# Reshaping a minibinder against a Caerostris ML domain protein

A tryptophan stands on one strand of our target, an ML domain-containing protein from Caerostris, offering a broad aromatic face to a partner. Around it lie nonpolar patches and charged side chains, and against them rests a helical minibinder of 63 residues.

Target sequence: MYFVGILFSLFVIYAAAEKVPFIPCRDSTSVLGVAIHPCNSLDIEGWRTCVVSRQTVIRVQAAVLPPFDALNLETVASASVNNHLIHLPHSGINPCVENIMPSCPLIKDEMYIFTFHFNVLFYSPSVRMQILFIVRDKNTKMNLGCVKLPIMIDPES

Starting binder: MEDSEFIKEAMENPKKAKKEAKEELKEEVKENPEAVKKNIKEFMDDEEDVEDFFEWLEEYLNQ

The predicted pose of the binder on its target:
């Protein structure tokens, strides 16, 4: 009877996002963890790094413990490739619209989950890039969440 | 798509999740300081001192 084995394999394939290491920002330490799915993680120069495929959608989730109350938020997203800053198209999004659970407003010291979906475009270069992703108060520009982490575009995709 | 296991745990016990997150990064800094510094350097623009940031990070993790 092999029916159970088939179900187990399907369950494992879809079970979880992978928690990834990240560097906090000096001005914001509110992010407790980051998970990425799908993630083919490899140790690149001593750092566990997601290798992502072109023409896929990756889901990025972060657990955030806000250091202050916030009503209106905005994102700032950039990548560094060979010391050149690239503006990511996700900058300027209001995450309160559909990216936070439970919803805005945010209450200081209560846990929130941010979820973002990113399309890896077919023309993305095969390089290791350093992502800086910020969520901040739209009015004060104070950082509510800030992470730095590397991503690698799979050269074989 | 189901949430990752760490997300579920963080929602259930935020204080424990915060403590574990700091301990995980503290262990990484202790075990692989050169890898941590290399990654810090790659995120910095030219004006920020890697060693100064690393010292700040160590202080934060030992709070």
């Amino acid at each position: 009877m092999y029916f159970v084995g088939i179900l187990f394999s399907l369950f494992v394939i879809y079970a979880a996002a992978e928690k990834v290491p990240f560097i906090p920002c000096r001005d914001s330490t509110s992010v407790l963890g980051v998970a990425i799915h799908p993630c083919n993680s490899l140790d690149i120069e001593g750092w566990r790094t997601c290798v992502v495929s072109r023409q896929t959608v990756i889901r990025v989730q972060a657990a955030v413990l806000p250091p202050f109350d916030a009503l209106n938020l905005e994102t700032v997203a950039s990548a560094s490739v060979n010391n050149h800053l690239i503006h990511l198209p996700h900058s300027g999004i209001n995450p309160c619209v559909e990216n936070i659970m439970p919803s805005c407003p945010l209450i200081k010291d209560e846990m929130y989950i941010f979820t973002f979906h990113f399309n890896v475009l077919f023309y993305s270069p095969s390089v290791r890039m350093q992502i800086l992703f910020i969520v901040r108060d739209k009015n004060t520009k104070m950082n509510l969440g800030c992470v730095k982490l590397p991503i690698m575009i799979d050269p074989e995709s | 798509m189901e949430d990752s296991e760490f997300i579920k745990e963080a929602m259930e016990n935020p204080k424990k999740a915060k403590k574990e997150a700091k301990e995980e990064l503290k262990e990484e800094v202790k075990e692989n300081p050169e890898a941590v510094k290399k990654n810090i350097k790659e995120f910095m623009d030219d004006e920020e001192d890697v060693e100064d940031f690393f010292e700040w990070l160590e202080e934060y993790l030992n709070q």

Every structure and binding outcome here comes from computation, not measurement. Each design changes the binder and is compared with the current lead, which at first is the starting sequence.

## 1. V36->I

What does V36->I do to predicted binding? Essentially nothing, and the lead stays. In the binder's third helix, valine rests against that tryptophan, the target's W47. Isoleucine does the same, so its extra carbon seems to add little.

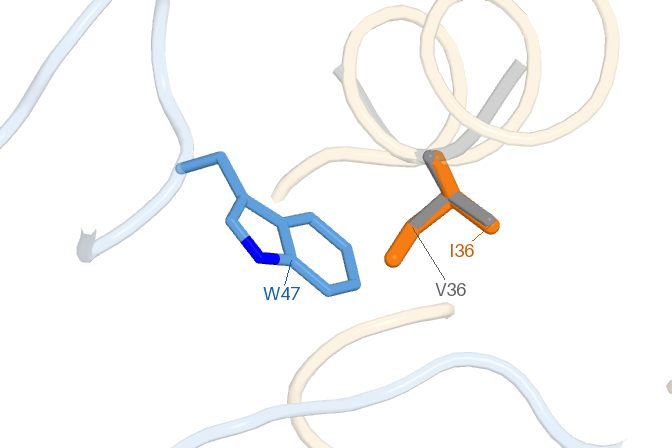
V36->I beside the target's W47, with the old side chain gray, the new one orange and target residues blue. Throughout, dashed lines are the polar contacts of just the one model drawn; a bond that most other predictions lack is treated as absent in the text.

## 2. M11->L

Does M11->L push predicted affinity up or down? Neither, it seems, so it is set aside. This first-helix methionine lies against the target's M111 and I113. Leucine keeps I113 and trades M111 for M101, apparently an even exchange of nonpolar contacts.

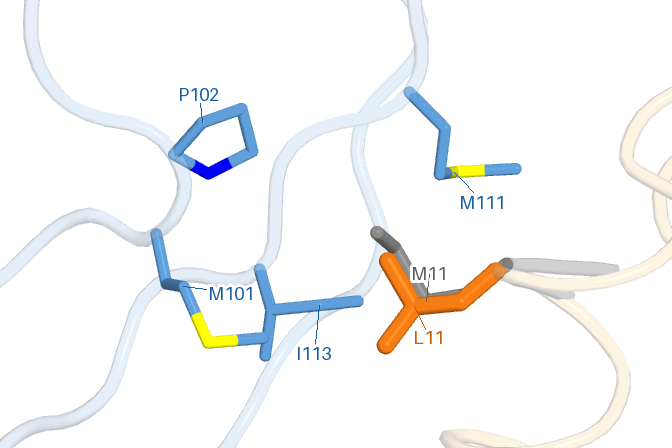
M11->L with the target's M101, P102, M111 and I113.

## 3. E2->Y

Is E2->Y likely to hurt the interaction? No, it is predicted to stay about the same, and the lead stands. Near the binder's N-terminus, E2 makes a backbone hydrogen bond with the target's R59. Tyrosine only grazes the target's A17, R59 and Q61, and the binder's D3 loses its hydrogen bond to Q61. Those bonds may contribute little.

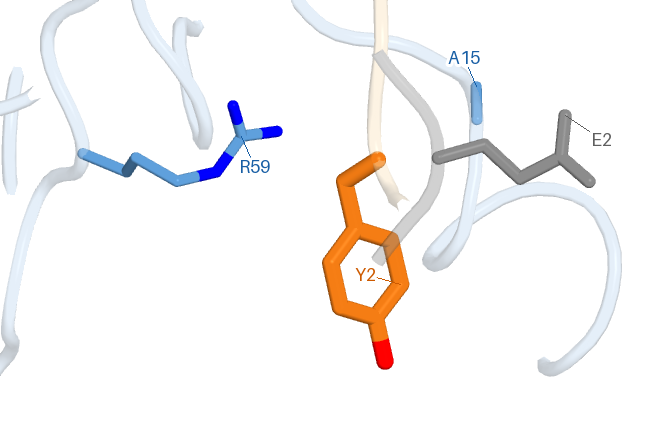
E2->Y with the target's A15 and R59.

## 4. I7->R + E42->A + F53->Q

How does I7->R + E42->A + F53->Q look for binding? Unremarkable: the prediction hardly moves, and none is kept.

In the first helix, arginine retains isoleucine's contact with the target's I113 and adds M101. In the third, alanine gives up glutamate's salt bridge to the target's R128 and hydrogen bond to Q130, but its backbone bonds to S80. In the fourth, glutamine keeps phenylalanine's contact with the target's R26 and loses I23. Gains and losses could be cancelling.

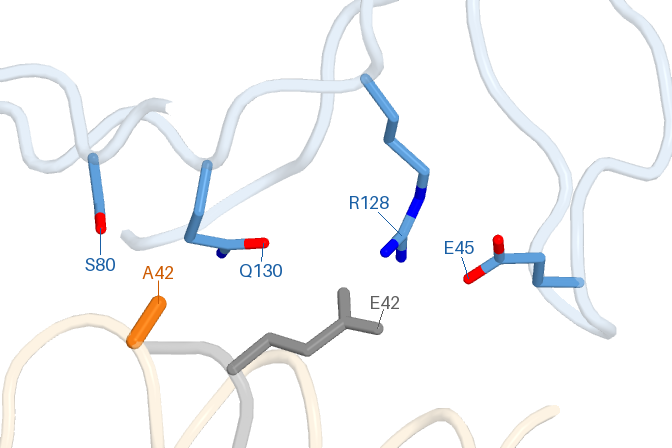
E42->A with the target's E45, S80, R128 and Q130.

## 5. S4->M + N39->Y + Y60->R

Would S4->M + N39->Y + Y60->R make the binder hold on any differently? Yes, far more weakly by prediction, so the lead stays.

In the lead, S4 in the first helix touches the target's A17, and Y60 in the fourth touches T29. The binder's N39, in the third, lies against the target's W47 and hydrogen bonds to R128. The changed binder cannot be placed reliably, so we have no new contacts to read and cannot single out a cause.

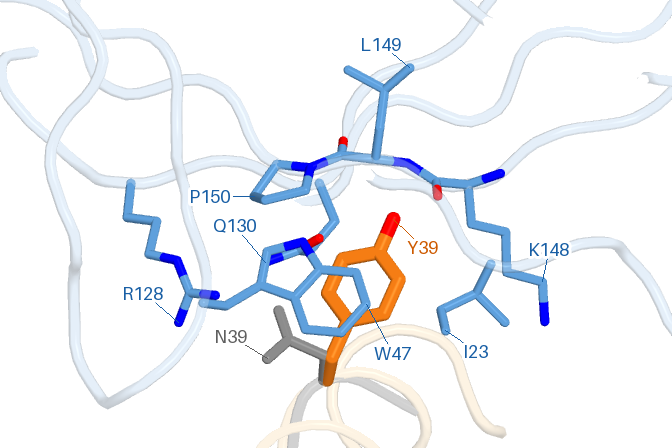
N39->Y with target residues including W47, R128, Q130 and P150.

## 6. M11->K

Does M11->K compromise predicted binding? No, it matches the lead, which is retained. Lysine loses the target's M111 but still meets I113, plausibly through its hydrocarbon stem. With leucine also tolerated, position 11 looks like a forgiving edge of this patch.

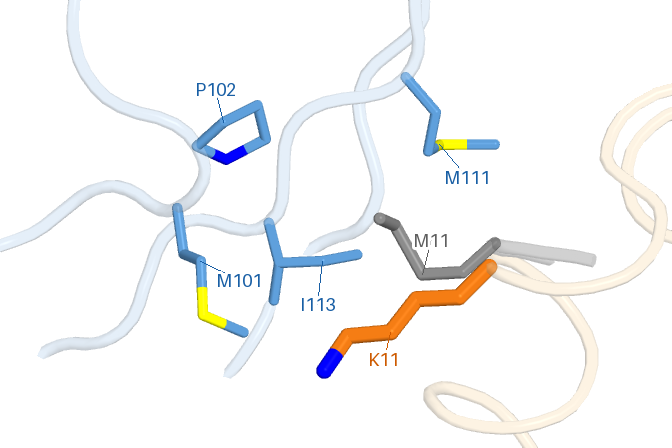
M11->K with the target's M101, P102, M111 and I113.

## 7. D3->F

What follows from D3->F? Predicted binding becomes stronger, and this design becomes the lead.

At the start of the first helix, aspartate offers a hydrogen bond to the target's Q61. Phenylalanine instead lies against the target's A17, A35, Q61 and A62, and forms a backbone-to-backbone hydrogen bond with A17. The binder's I7 and P14 also gain the target's M111 and L65, respectively, though some contacts nearby disappear. Alanines leave room for a ring and offer a charge no partner, which probably explains this single change's benefit.

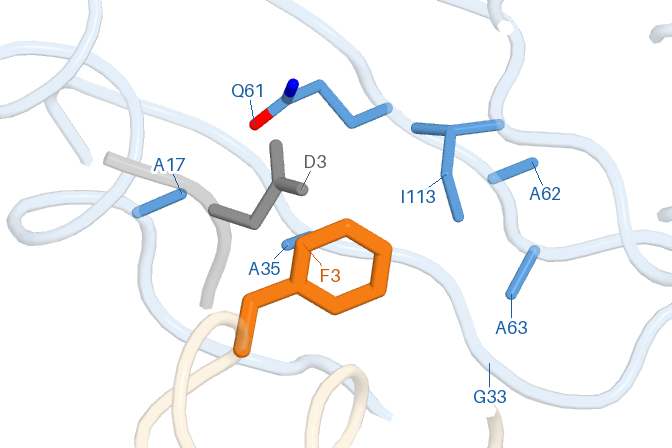
D3->F with target residues including A17, A35, Q61 and A62, the old binder overlaid on the new pose.

## 8. A21->L + E42->Q

Does A21->L + E42->Q raise or lower predicted affinity? Neither, and the lead is unchanged.

In the second helix, leucine keeps alanine's contact with the target's L32 and also reaches F22. Glutamine at 42 replaces the salt bridge to the target's R128 with a hydrogen bond, keeps Q130, and removes a negative charge near the target's E45. Meanwhile, the binder's V36 leaves the target's W47. As in design 4, the charge at 42 seems dispensable.

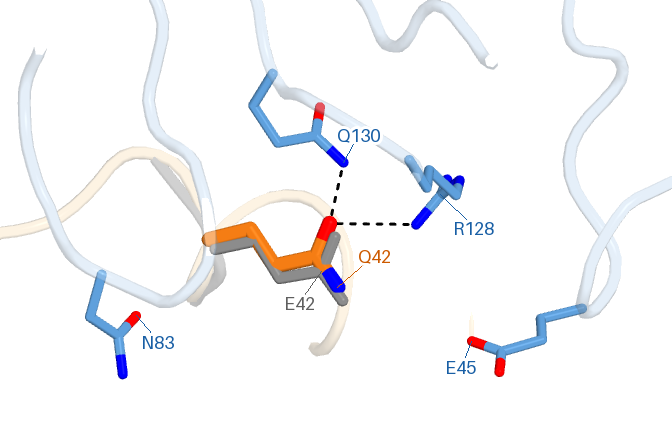
E42->Q with the target's E45, N83, R128 and Q130.

## 9. K8->Q + F43->L

Might K8->Q + F43->L harm the interaction? No, the prediction is about level, and neither is adopted. Position 8, in the first helix, has no lasting target contact with either residue. In the loop after the third helix, leucine preserves phenylalanine's contacts with the target's Q130 and K148 and adds L132. A nonpolar side chain without a ring apparently suffices here.

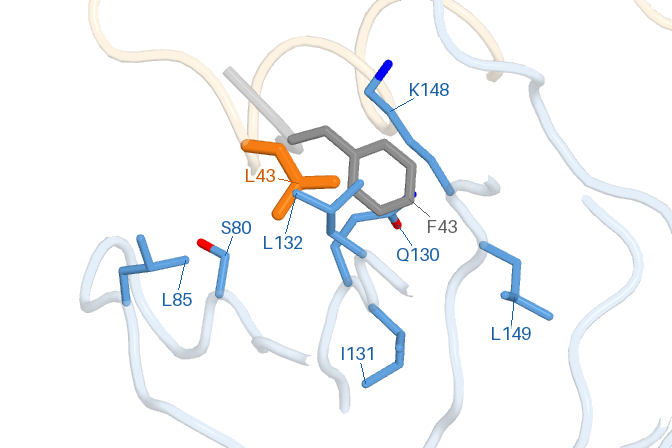
F43->L with target residues including Q130, L132 and K148.

## 10. K22->L

How does K22->L fare? Poorly: predicted binding deteriorates, so lysine stays. Neither residue at this second-helix position steadily contacts the target. Yet the binder's F3 loses its contact and backbone bond with the target's A17, and I7 loses the target's M111. The effect may be indirect, since local contacts do not explain it.

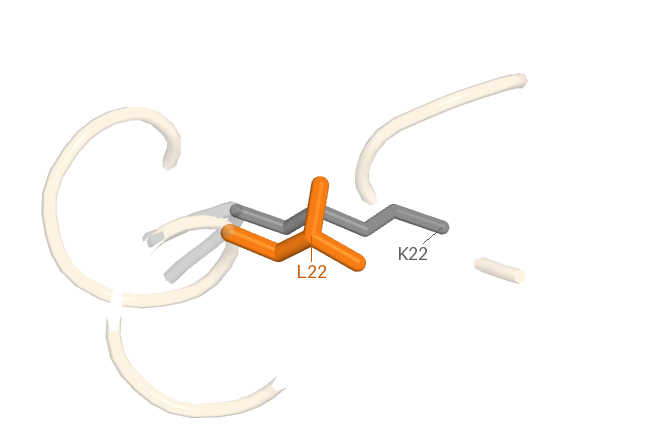
K22->L, with no target residue near enough to draw.

## 11. F6->Q + N39->W

Would F6->Q + N39->W alter the modelled grip? Yes, it becomes much weaker, and both are dropped.

In the first helix, F6 covers the target's K19, L32 and G33, whereas glutamine makes only a hydrogen bond to K19. Tryptophan at 39 touches the target's W47 and P150 but forfeits asparagine's hydrogen bonds to R128 and Q130. The binder's F3 also leaves the target's A17. Both aromatic replacements of N39 accompany large predicted losses, suggesting that a small polar residue suits it, though neither comes alone.

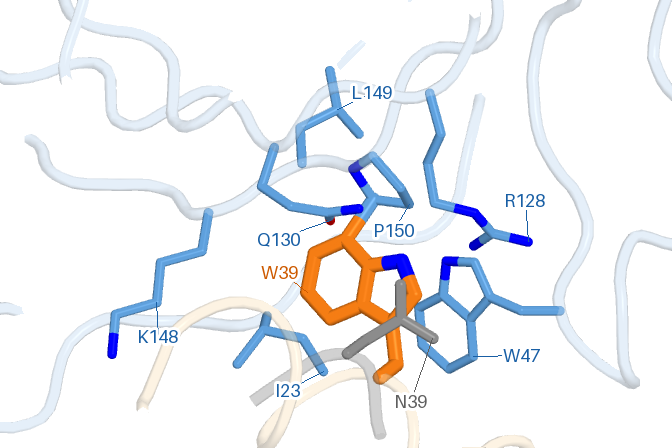
N39->W with target residues including W47, R128, Q130 and P150.

## 12. A10->M + K38->I + W56->E

Does A10->M + K38->I + W56->E set predicted binding back? Yes, severely, so the lead holds.

In the first helix, methionine extends alanine's contact with the target's M111 to L32, A63 and L65. In the third, isoleucine loses lysine's salt bridge to the target's E45. In the fourth, W56 spreads across the target's C25, R26 and T29, while glutamate offers just a salt bridge to R26. An exposed ion pair may poorly replace a broad ring, but the other changes could share the blame.

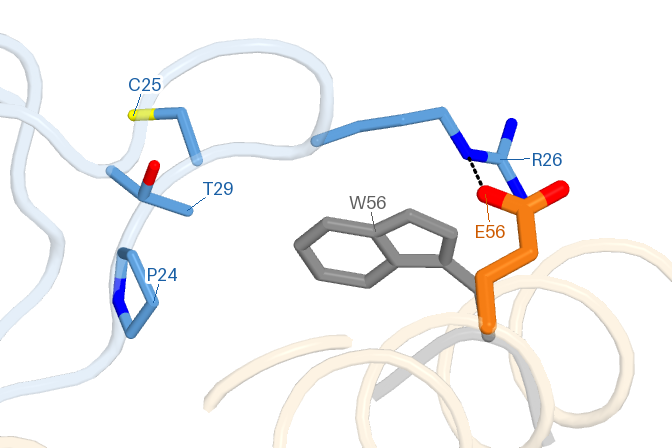
W56->E with the target's P24, C25, R26 and T29.

## 13. F3->M + F53->I

What consequence does F3->M + F53->I have? Predicted binding weakens, and both phenylalanines remain.

Methionine at 3 keeps no steady hold on the target, surrendering the whole patch around its A17 and Q61. Isoleucine at 53 loses the target's I23 and only brushes R26. The changes are not separated, but design 7 points toward position 3, where a flexible nonpolar chain may be no substitute for a flat ring.

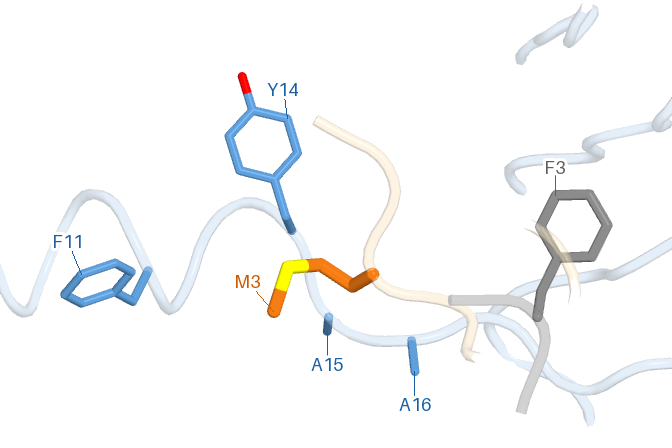
F3->M with the target's F11, Y14, A15 and A16, the old binder overlaid on the new pose.

## 14. A21->L + D52->E + F53->Y

Which way does A21->L + D52->E + F53->Y move predicted affinity? Up, and all three enter the lead.

Leucine at 21 again meets the target's F22 and L32. In the fourth helix, glutamate at 52 loses aspartate's salt bridge to the target's R26. Tyrosine at 53 trades the target's I23 for R26 and K148, hydrogen bonding to K148 and the backbone of P24. The binder's W56 gains that proline too. A ring with a hydroxyl suits such mixed surroundings and is a plausible contributor, although its share is not isolated.

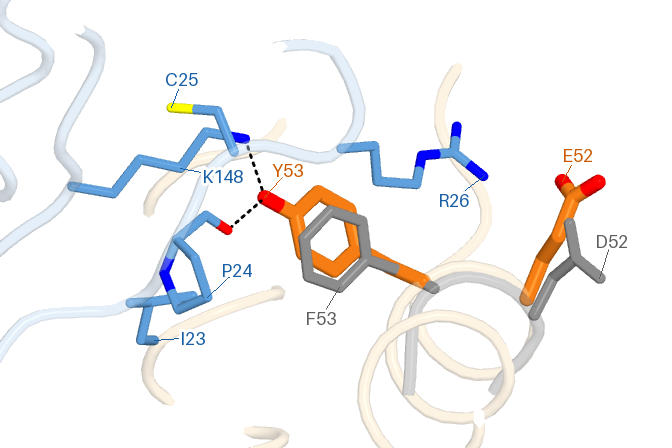
F53->Y and D52->E with the target's I23, P24, C25, R26 and K148.

## 15. M44->P + E48->L

Is M44->P + E48->L likely to hurt? No, it is predicted to help, and both join the lead.

Both sit in the loop before the fourth helix, where neither old residue steadily touches the target. Proline now rests against the target's S80 and L132, while leucine merely skims R26. The binder's D45 gains a salt bridge to the target's K148, though N39 leaves the target's W47. Proline restricts the backbone and may settle the loop against the target, but the credit belongs to the pair.

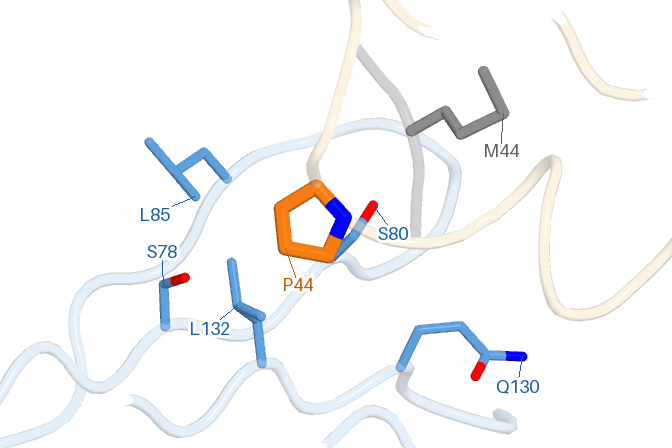
M44->P with the target's S78, S80, L85, Q130 and L132, the old binder overlaid on the new pose.

## 16. N32->H + V36->W + W56->E

How does N32->H + V36->W + W56->E look? Very poor: predicted binding falls sharply, and none is kept.

In the loop before the third helix, histidine nearly loses asparagine's contact with the target's G46. Tryptophan at 36 reaches beyond the target's W47 to I23 and P24. Glutamate at 56 again substitutes a salt bridge with the target's R26 for broad contact, here spanning P24, C25, R26 and T29. Its recurrence from design 12 makes it a suspect, without proving it responsible.

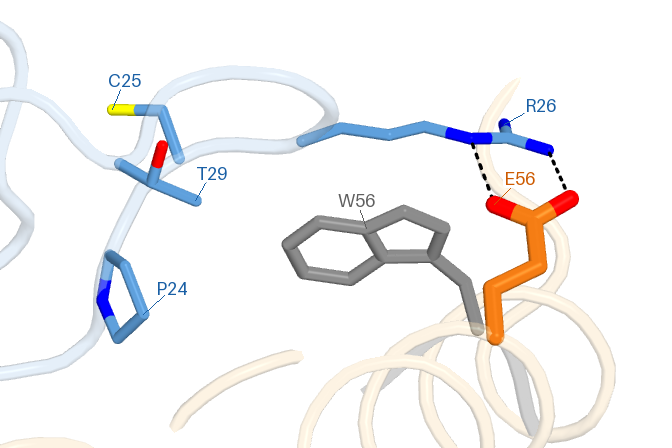
W56->E with the target's P24, C25, R26 and T29.

## What this target wants

The best design is number 15, carrying D3->F + A21->L + M44->P + E48->L + D52->E + F53->Y. It is predicted to bind far better than the start, with a confidently modelled interface.

Final binder: MEFSEFIKEAMENPKKAKKELKEELKEEVKENPEAVKKNIKEFPDDELDVEEYFEWLEEYLNQ

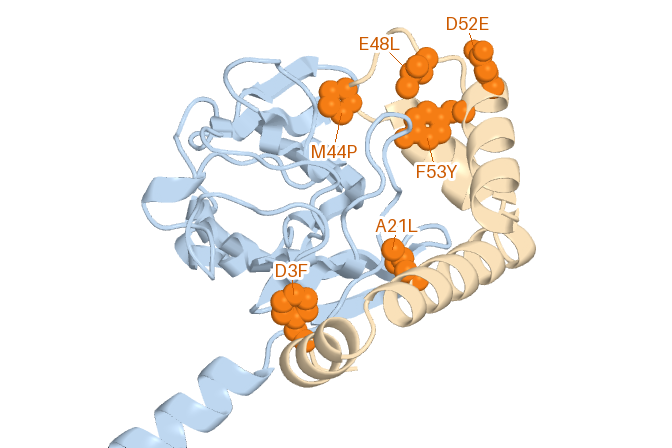
The whole final complex, with the target pale blue, the binder pale orange and side chains that differ from the start as orange spheres.

The predictions favor aromatic rings at both ends of the binder. F3 has the clearest support, lying over the target's A17, A35, Q61 and A62. Beside it, the binder's F6 covers the target's K19, L32 and G33. At the other end, W56 spans the target's P24 to R26 and T29, while Y53 supplies hydrogen bonds to the target's P24 and K148.

Between them, the favored binder has modest nonpolar residues at 21, 36 and 43, a small polar N39 facing the target's Q130, and proline at 44 against the target's S80 and L132. Its K38 and D45 pair with the target's E45 and K148. Much of this support comes from combined changes. Positions 11 and 42 appear more permissive.

The predictions argue against leucine at 22 and, less certainly, against large rings at 39 or giving up those at 3, 6 and 56. Added contacts alone are no guide: M10 and W36 both touch more of the target in designs predicted to bind much worse.